Designing a minibinder against a Siphonobacter L,D-TPase domain protein

The target is an L,D-TPase catalytic domain-containing protein from Siphonobacter. The site is made mostly of loops, with a few strand residues, and mixes acidic, basic, polar and nonpolar side chains.

Target sequence, which may be one domain of the protein: MRKLAFLLLIWSTAVQAQTLDTQQLLVVTTPTLTSVTGTLRTYEWNQIQQQWKQARPPQAVVVGKNGLAWDRKHPLASPPYKQEGDGKAPAGVFRLGTAFGTESKPAALHWPYVQTNRSCFCVDDARSRHYNQLVHTDSVRKDWTSAERMFIPDYKYGLVLAYNTDSPQAGAGSCIFMHLWENPTHGTAGCTAMTETDMLSILRWLDPVKKPLLIQMPEPDYDRLKRLYALPE

Starting binder, a helical design of 74 residues: MDKREKFSELLDKIEDAADEDEDKAKEYLNELADFLKDNFDDPEFREMVRNRLEKFKFHYPKYSSYVDKILEDL

All structures and binding effects here are computed predictions, with no experimental measurements behind them. Each step makes several swaps together in the parent, the best binder so far, so an outcome belongs to the whole set. Swaps are always in the binder.

What happens when Glu47 to Leu, Arg52 to Glu and Pro61 to Val are made together? The predicted loss is large, and the binder can no longer be placed reliably. In the parent, Arg52 on helix 3 forms a salt bridge with target Asp124 and lies against target Glu148, so a glutamate there would probably be repelled. The other two positions only graze the target.

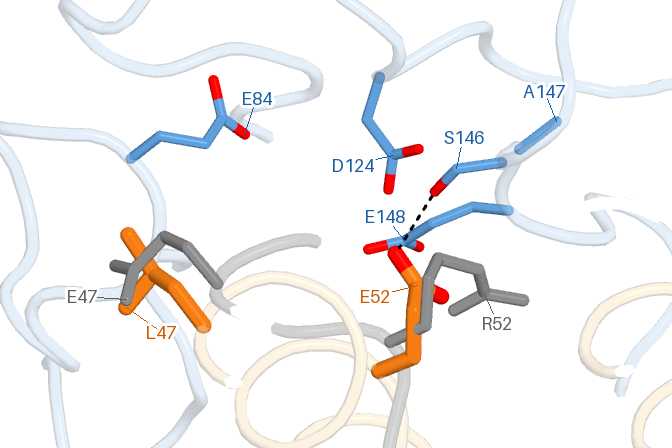
Arg52 to Glu and Glu47 to Leu near target Glu84, Asp124 and Glu148, with old side chains gray, new ones orange and target residues blue. In every panel, a dashed line is a polar contact in that particular model; the text follows the consensus of the predictions, so the two can differ.

How does the binder fare with Arg4 to Asp and Asn51 to His? It ranks far worse, again without a dependable model of the complex. Arg4 on helix 1 normally rests against target Arg127 and Thr145, and Asn51 on helix 3 against target Glu84 and Gly85. A histidine ring may fit poorly there, but there are no new contacts to judge by.

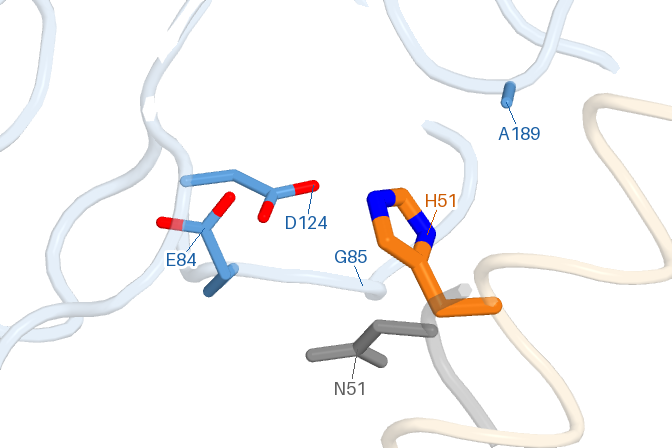
Asn51 to His beside target Glu84 and Gly85.

What follows from Asn51 to Ile, Arg52 to Lys and Ser65 to Glu? Predicted binding is stronger, and this design becomes the parent. Ile51 covers target Glu84 and Gly85 with a nonpolar side chain. Lys52 keeps the salt bridge to target Asp124 and a hydrogen bond to the backbone of target Ala147, and now hydrogen-bonds to target Ser146. The binder's Glu65, on helix 4, makes no lasting contact. New links elsewhere may contribute, from Asp16 to target Arg118 and from Arg50 to the backbone of target Gly85.

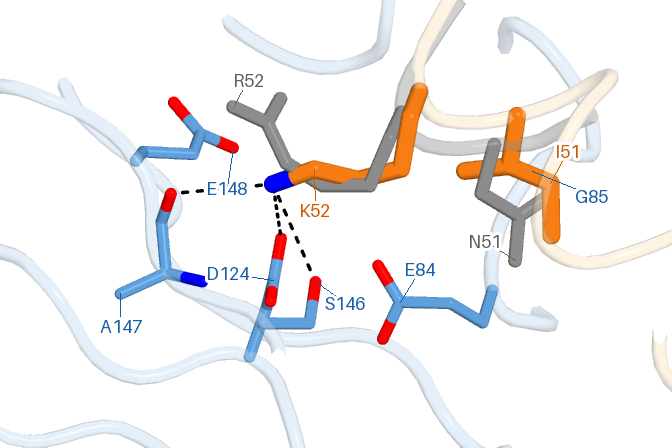
Arg52 to Lys and Asn51 to Ile with target Glu84, Gly85, Asp124 and Ser146.

Where do Arg4 to Asp, Arg50 to Asn and His59 to Asn leave the design? They bring a large predicted loss and no trustworthy placement. The parent's His59, on helix 3, nestles against target Ile152, Asp154 and Tyr155, hydrogen-bonding to the latter two. Asparagine may be too small to do both jobs, though the step also removes the Arg50 side chain, whose position bonds to target Gly85.

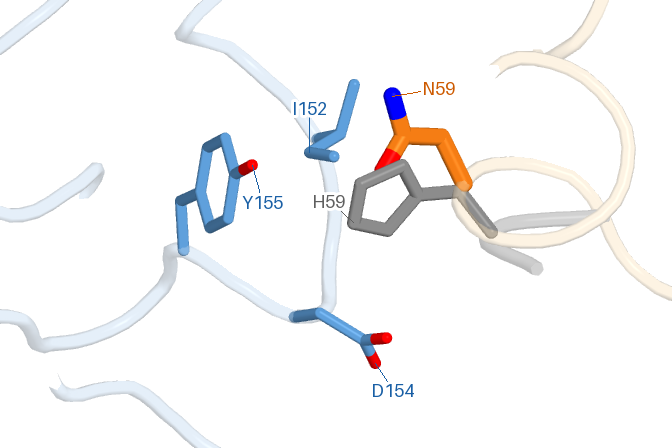
His59 to Asn among target Ile152, Asp154 and Tyr155.

What if Arg4 to Asp comes with Asp12 to Tyr and Lys55 to His? Predicted affinity is lower. Lys55 on helix 3 bridges to target Glu84, Asp124 and Glu148, whereas the shorter, mostly neutral histidine engages only Glu148. On helix 1, Tyr12 gives up a salt bridge and a backbone hydrogen bond to target Arg149 and leans on target Phe121 instead. The lost charge pairs probably outweigh any relief from removing Arg4's positive charge near target Arg127.

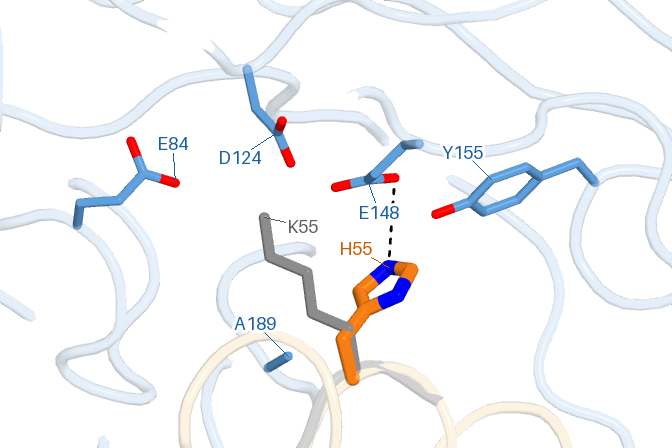
Lys55 to His with target Glu84, Asp124 and Glu148.

How do Lys52 to Arg, Phe58 to Arg and Leu71 to Glu compare with the parent? Predicted binding is much weaker. Phe58 on helix 3 lies against target His179, Gly187 and Thr188. Arginine trades that surface for target Ala189 and brings a positive charge close to target Lys65, a likely penalty. Arg52 also lacks the bridge to target Asp124, while position 71 stays off the interface.

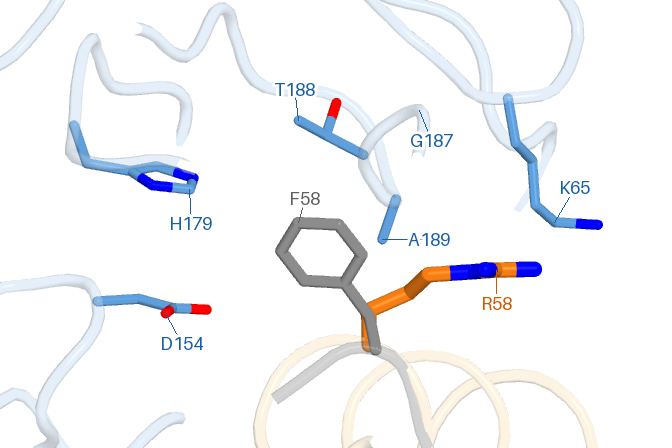
Phe58 to Arg near target Lys65, His179, Gly187, Thr188 and Ala189.

What is the effect of Glu15 to Gln, Glu54 to Asp and Phe58 to Tyr? This step is a predicted gain, and all three swaps carry forward. Tyr58 preserves the ring's contacts and also reaches target His186. Gln15 on helix 1 still rests on target Arg149, though without a salt bridge, and the shorter Asp54 on helix 3 still pairs with target Lys65. The tyrosine is a plausible contributor, but it is not tested alone.

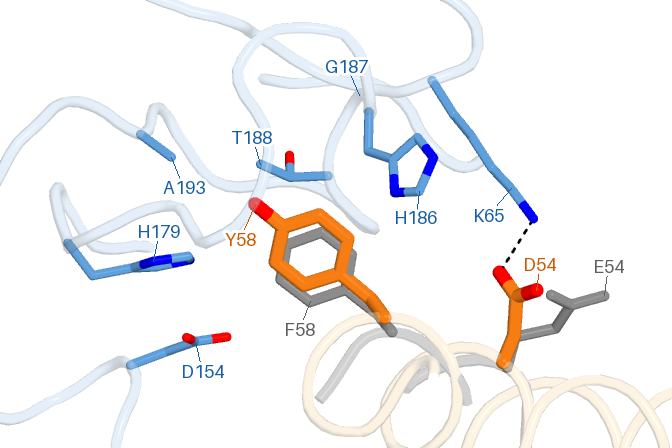
Phe58 to Tyr and Glu54 to Asp with target Lys65, His179, His186 and Thr188.

Which way do Leu10 to Met and Lys52 to Gln move the prediction? Predicted affinity is higher, making this the new parent. Gln52 replaces salt bridges to target Asp124 and Glu148 with a hydrogen bond to Asp124, and sits against target Ser146. Met10 has no stable target contact. Elsewhere, Arg4 and Met48 settle against target Thr145, while Tyr58 leaves target His186. With Lys55 already serving this acidic patch, a neutral polar neighbor may be enough.

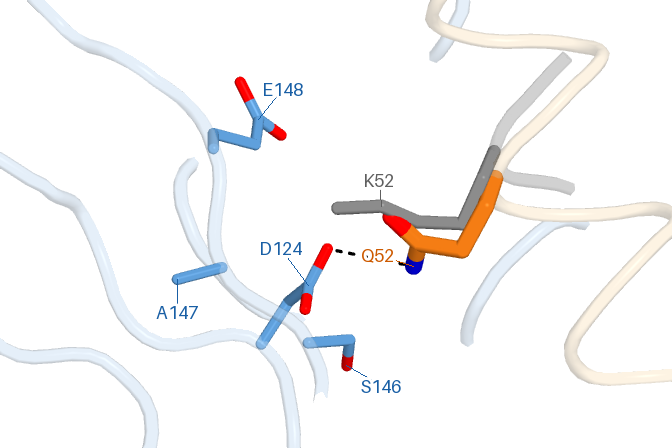
Lys52 to Gln beside target Asp124, Ser146 and Glu148.

What comes of Glu20 to Arg and Met48 to Gln? The design ranks worse. Glu20, in a binder loop, pairs with target Arg118, and the swap puts like charges together instead. Gln48 on helix 3 only brushes target Thr145, where methionine makes firmer contact. Asp12 and Asp16 also lose their bridges to target Arg149, with Asp16 turning to target Arg118, so disturbed charge pairing is a likely cause.

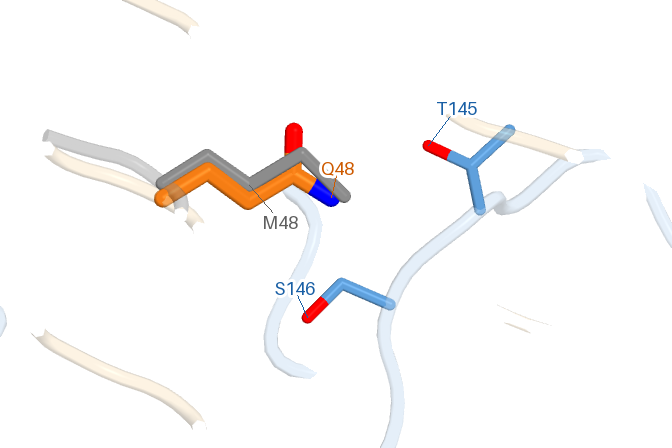
Met48 to Gln near target Thr145 and Ser146.

How does a step combining Asp16 to Tyr, Met48 to Arg and Ile51 to Leu turn out? Predicted affinity is far lower. Tyr16 on helix 1 lies against target Arg118 in place of bridging to target Arg149, and Asp12 loses its backbone hydrogen bond to that same Arg149. Arg48 moves to a hydrogen bond with target Ser146, and Leu51 keeps isoleucine's partners. The contacts point mainly toward the changes on helix 1.

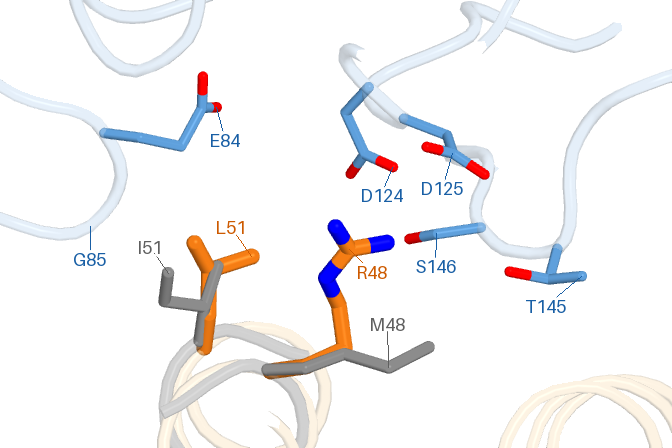
Met48 to Arg and Ile51 to Leu with target Glu84, Gly85, Thr145 and Ser146.

What about Glu20 to Asp, Asp54 to Glu and His59 to Ile? Together they weaken predicted binding. Ile59 still touches target Ile152, but its side chain cannot hydrogen-bond to target Asp154 or Tyr155. Asp20 drops the bridge to target Arg118, perhaps for lack of reach. Glu54 keeps its pairing with target Lys65 and is the less likely cause.

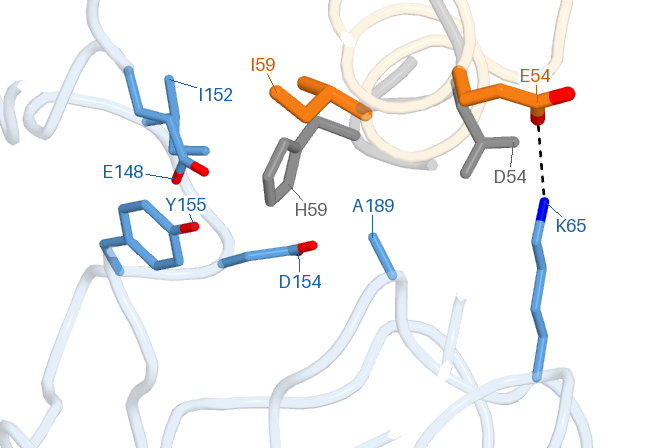
His59 to Ile and Asp54 to Glu with target Lys65, Ile152, Asp154 and Tyr155.

Do Asp12 to Gly, Ile51 to Leu and His59 to Tyr help or hurt? The result is a large predicted loss. Gly12 retains the backbone hydrogen bond to target Arg149 but has no side chain for the salt bridge. Leu51 loses touch with target Glu84, and Tyr59 fills histidine's place without the hydrogen bond to target Asp154. Asp54 also parts from target Lys65, so several setbacks may add up.

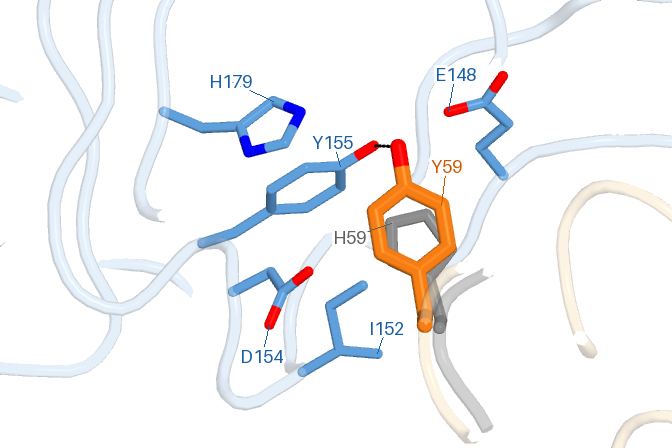
His59 to Tyr among target Ile152, Asp154 and Tyr155.

How does the parent respond to Arg4 to Asn and Asp16 to Trp? Predicted binding becomes much weaker. Asn4 stays on target Thr145 and sheds both the contact and the like-charge pairing with target Arg127. Trp16 behaves like the earlier tyrosine, resting on target Arg118 as both its own bridge and Asp12's backbone bond to target Arg149 disappear. An aromatic ring seems a poor substitute for this acid.

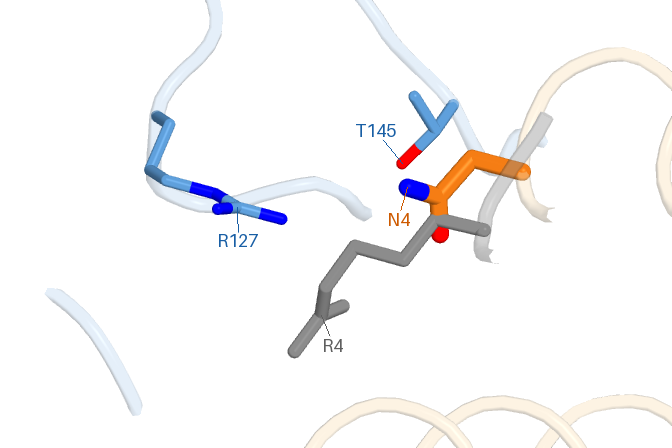
Arg4 to Asn beside target Arg127 and Thr145.

What do Gln52 to Arg and Tyr58 to Phe do in this parent? Restoring these two starting residues ranks far worse. Arg52 bonds to target Ser146 and the backbone of target Ala147 but misses target Asp124, and Met48 leaves target Thr145. Phe58 touches the same residues as tyrosine, so the contacts do not show what the hydroxyl might contribute.

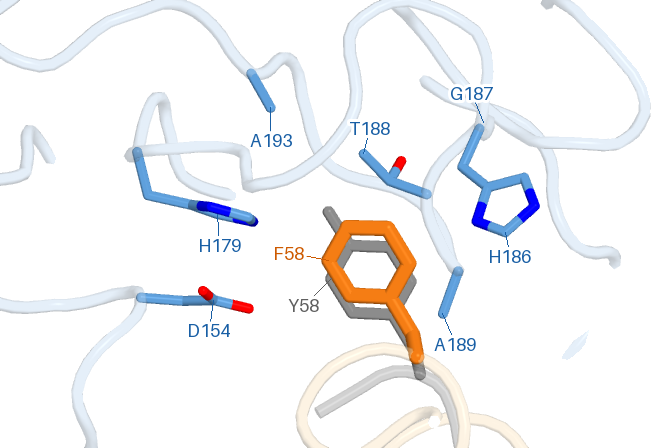
Tyr58 to Phe with target His179, Gly187 and Thr188.

What if Tyr58 to Phe comes instead with Glu5 to Asp and Asp16 to Gln? The predicted loss is again large. Position 5 on helix 1 only skims target Thr145 either way, and the ring at 58 keeps its partners. Gln16 loses the bridge to target Arg149, and Asp12's backbone bond goes with it. This suggests that the charge at 16 matters beyond size, although the missing tyrosine hydroxyl may share the blame.

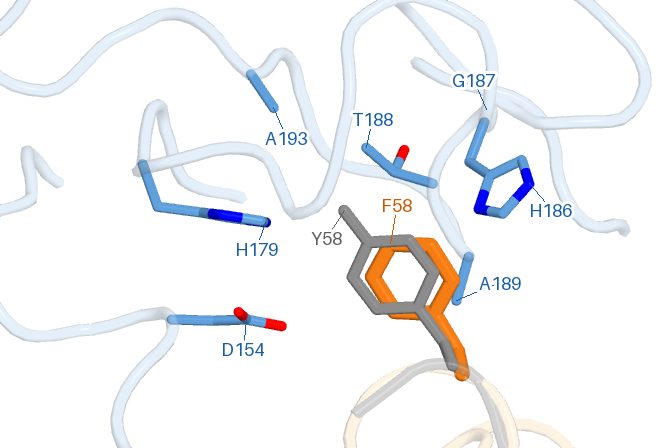
Tyr58 to Phe near target His179, His186, Gly187 and Thr188.

Where does the design rank with Met48 to Phe and Asp68 to Asn? It ranks about the same, and the parent is kept. Phe48 rests on target Ser146 rather than Thr145, and position 68 on helix 4 makes no lasting contact. Arg4 loses its hold on target Arg127 and Thr145, and Glu20 its bridge to target Arg118, so those contacts may be dispensable or offset by the new ring.

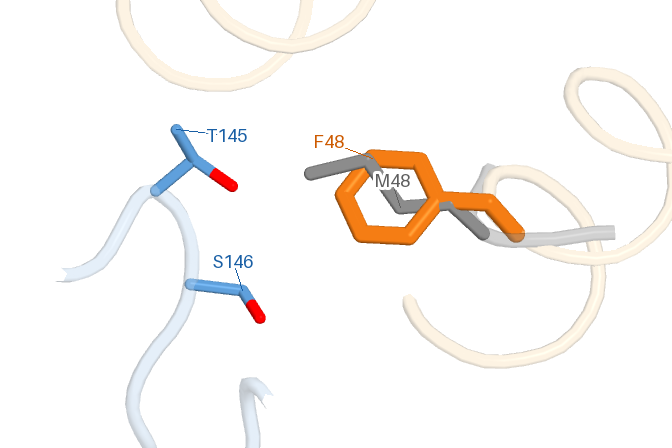
Met48 to Phe beside target Thr145 and Ser146.

The best design comes from the eighth step and ranks far better than the start, with a confidently predicted interface. It carries Leu10 to Met, Glu15 to Gln, Asn51 to Ile, Arg52 to Gln, Glu54 to Asp, Phe58 to Tyr and Ser65 to Glu.

Final sequence: MDKREKFSEMLDKIQDAADEDEDKAKEYLNELADFLKDNFDDPEFREMVRIQLDKFKYHYPKYSEYVDKILEDL

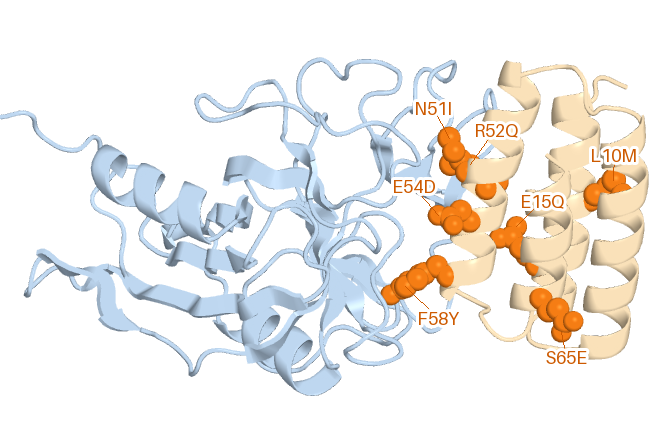
The whole final complex, with the target pale blue, the binder pale orange and side chains that differ from the start as orange spheres.

The predictions favor an interface carried by binder helices 1 and 3, though each preference is inferred from grouped swaps. On helix 1, they favor acids at 12 and 16 facing target Arg149, since every step replacing either ranks worse. A neutral glutamine is acceptable at 15, and Glu20 in the adjoining loop offers a supporting bridge to target Arg118.

On helix 3, they favor a nonpolar residue at 48, isoleucine at 51 against target Glu84 and Gly85, and an acid at 54 for target Lys65. Gln52 and Lys55 suit the acidic patch at target Asp124 and Glu148. Tyr58 covers target His179, Gly187 and Thr188, while His59 combines ring contact with hydrogen bonds to target Asp154 and Tyr155. The changes to avoid, by these predictions, are glutamate or arginine at 52, positive charge at 20 or 58, and swaps that give up the polar contacts of positions 12, 16, 55 or 59.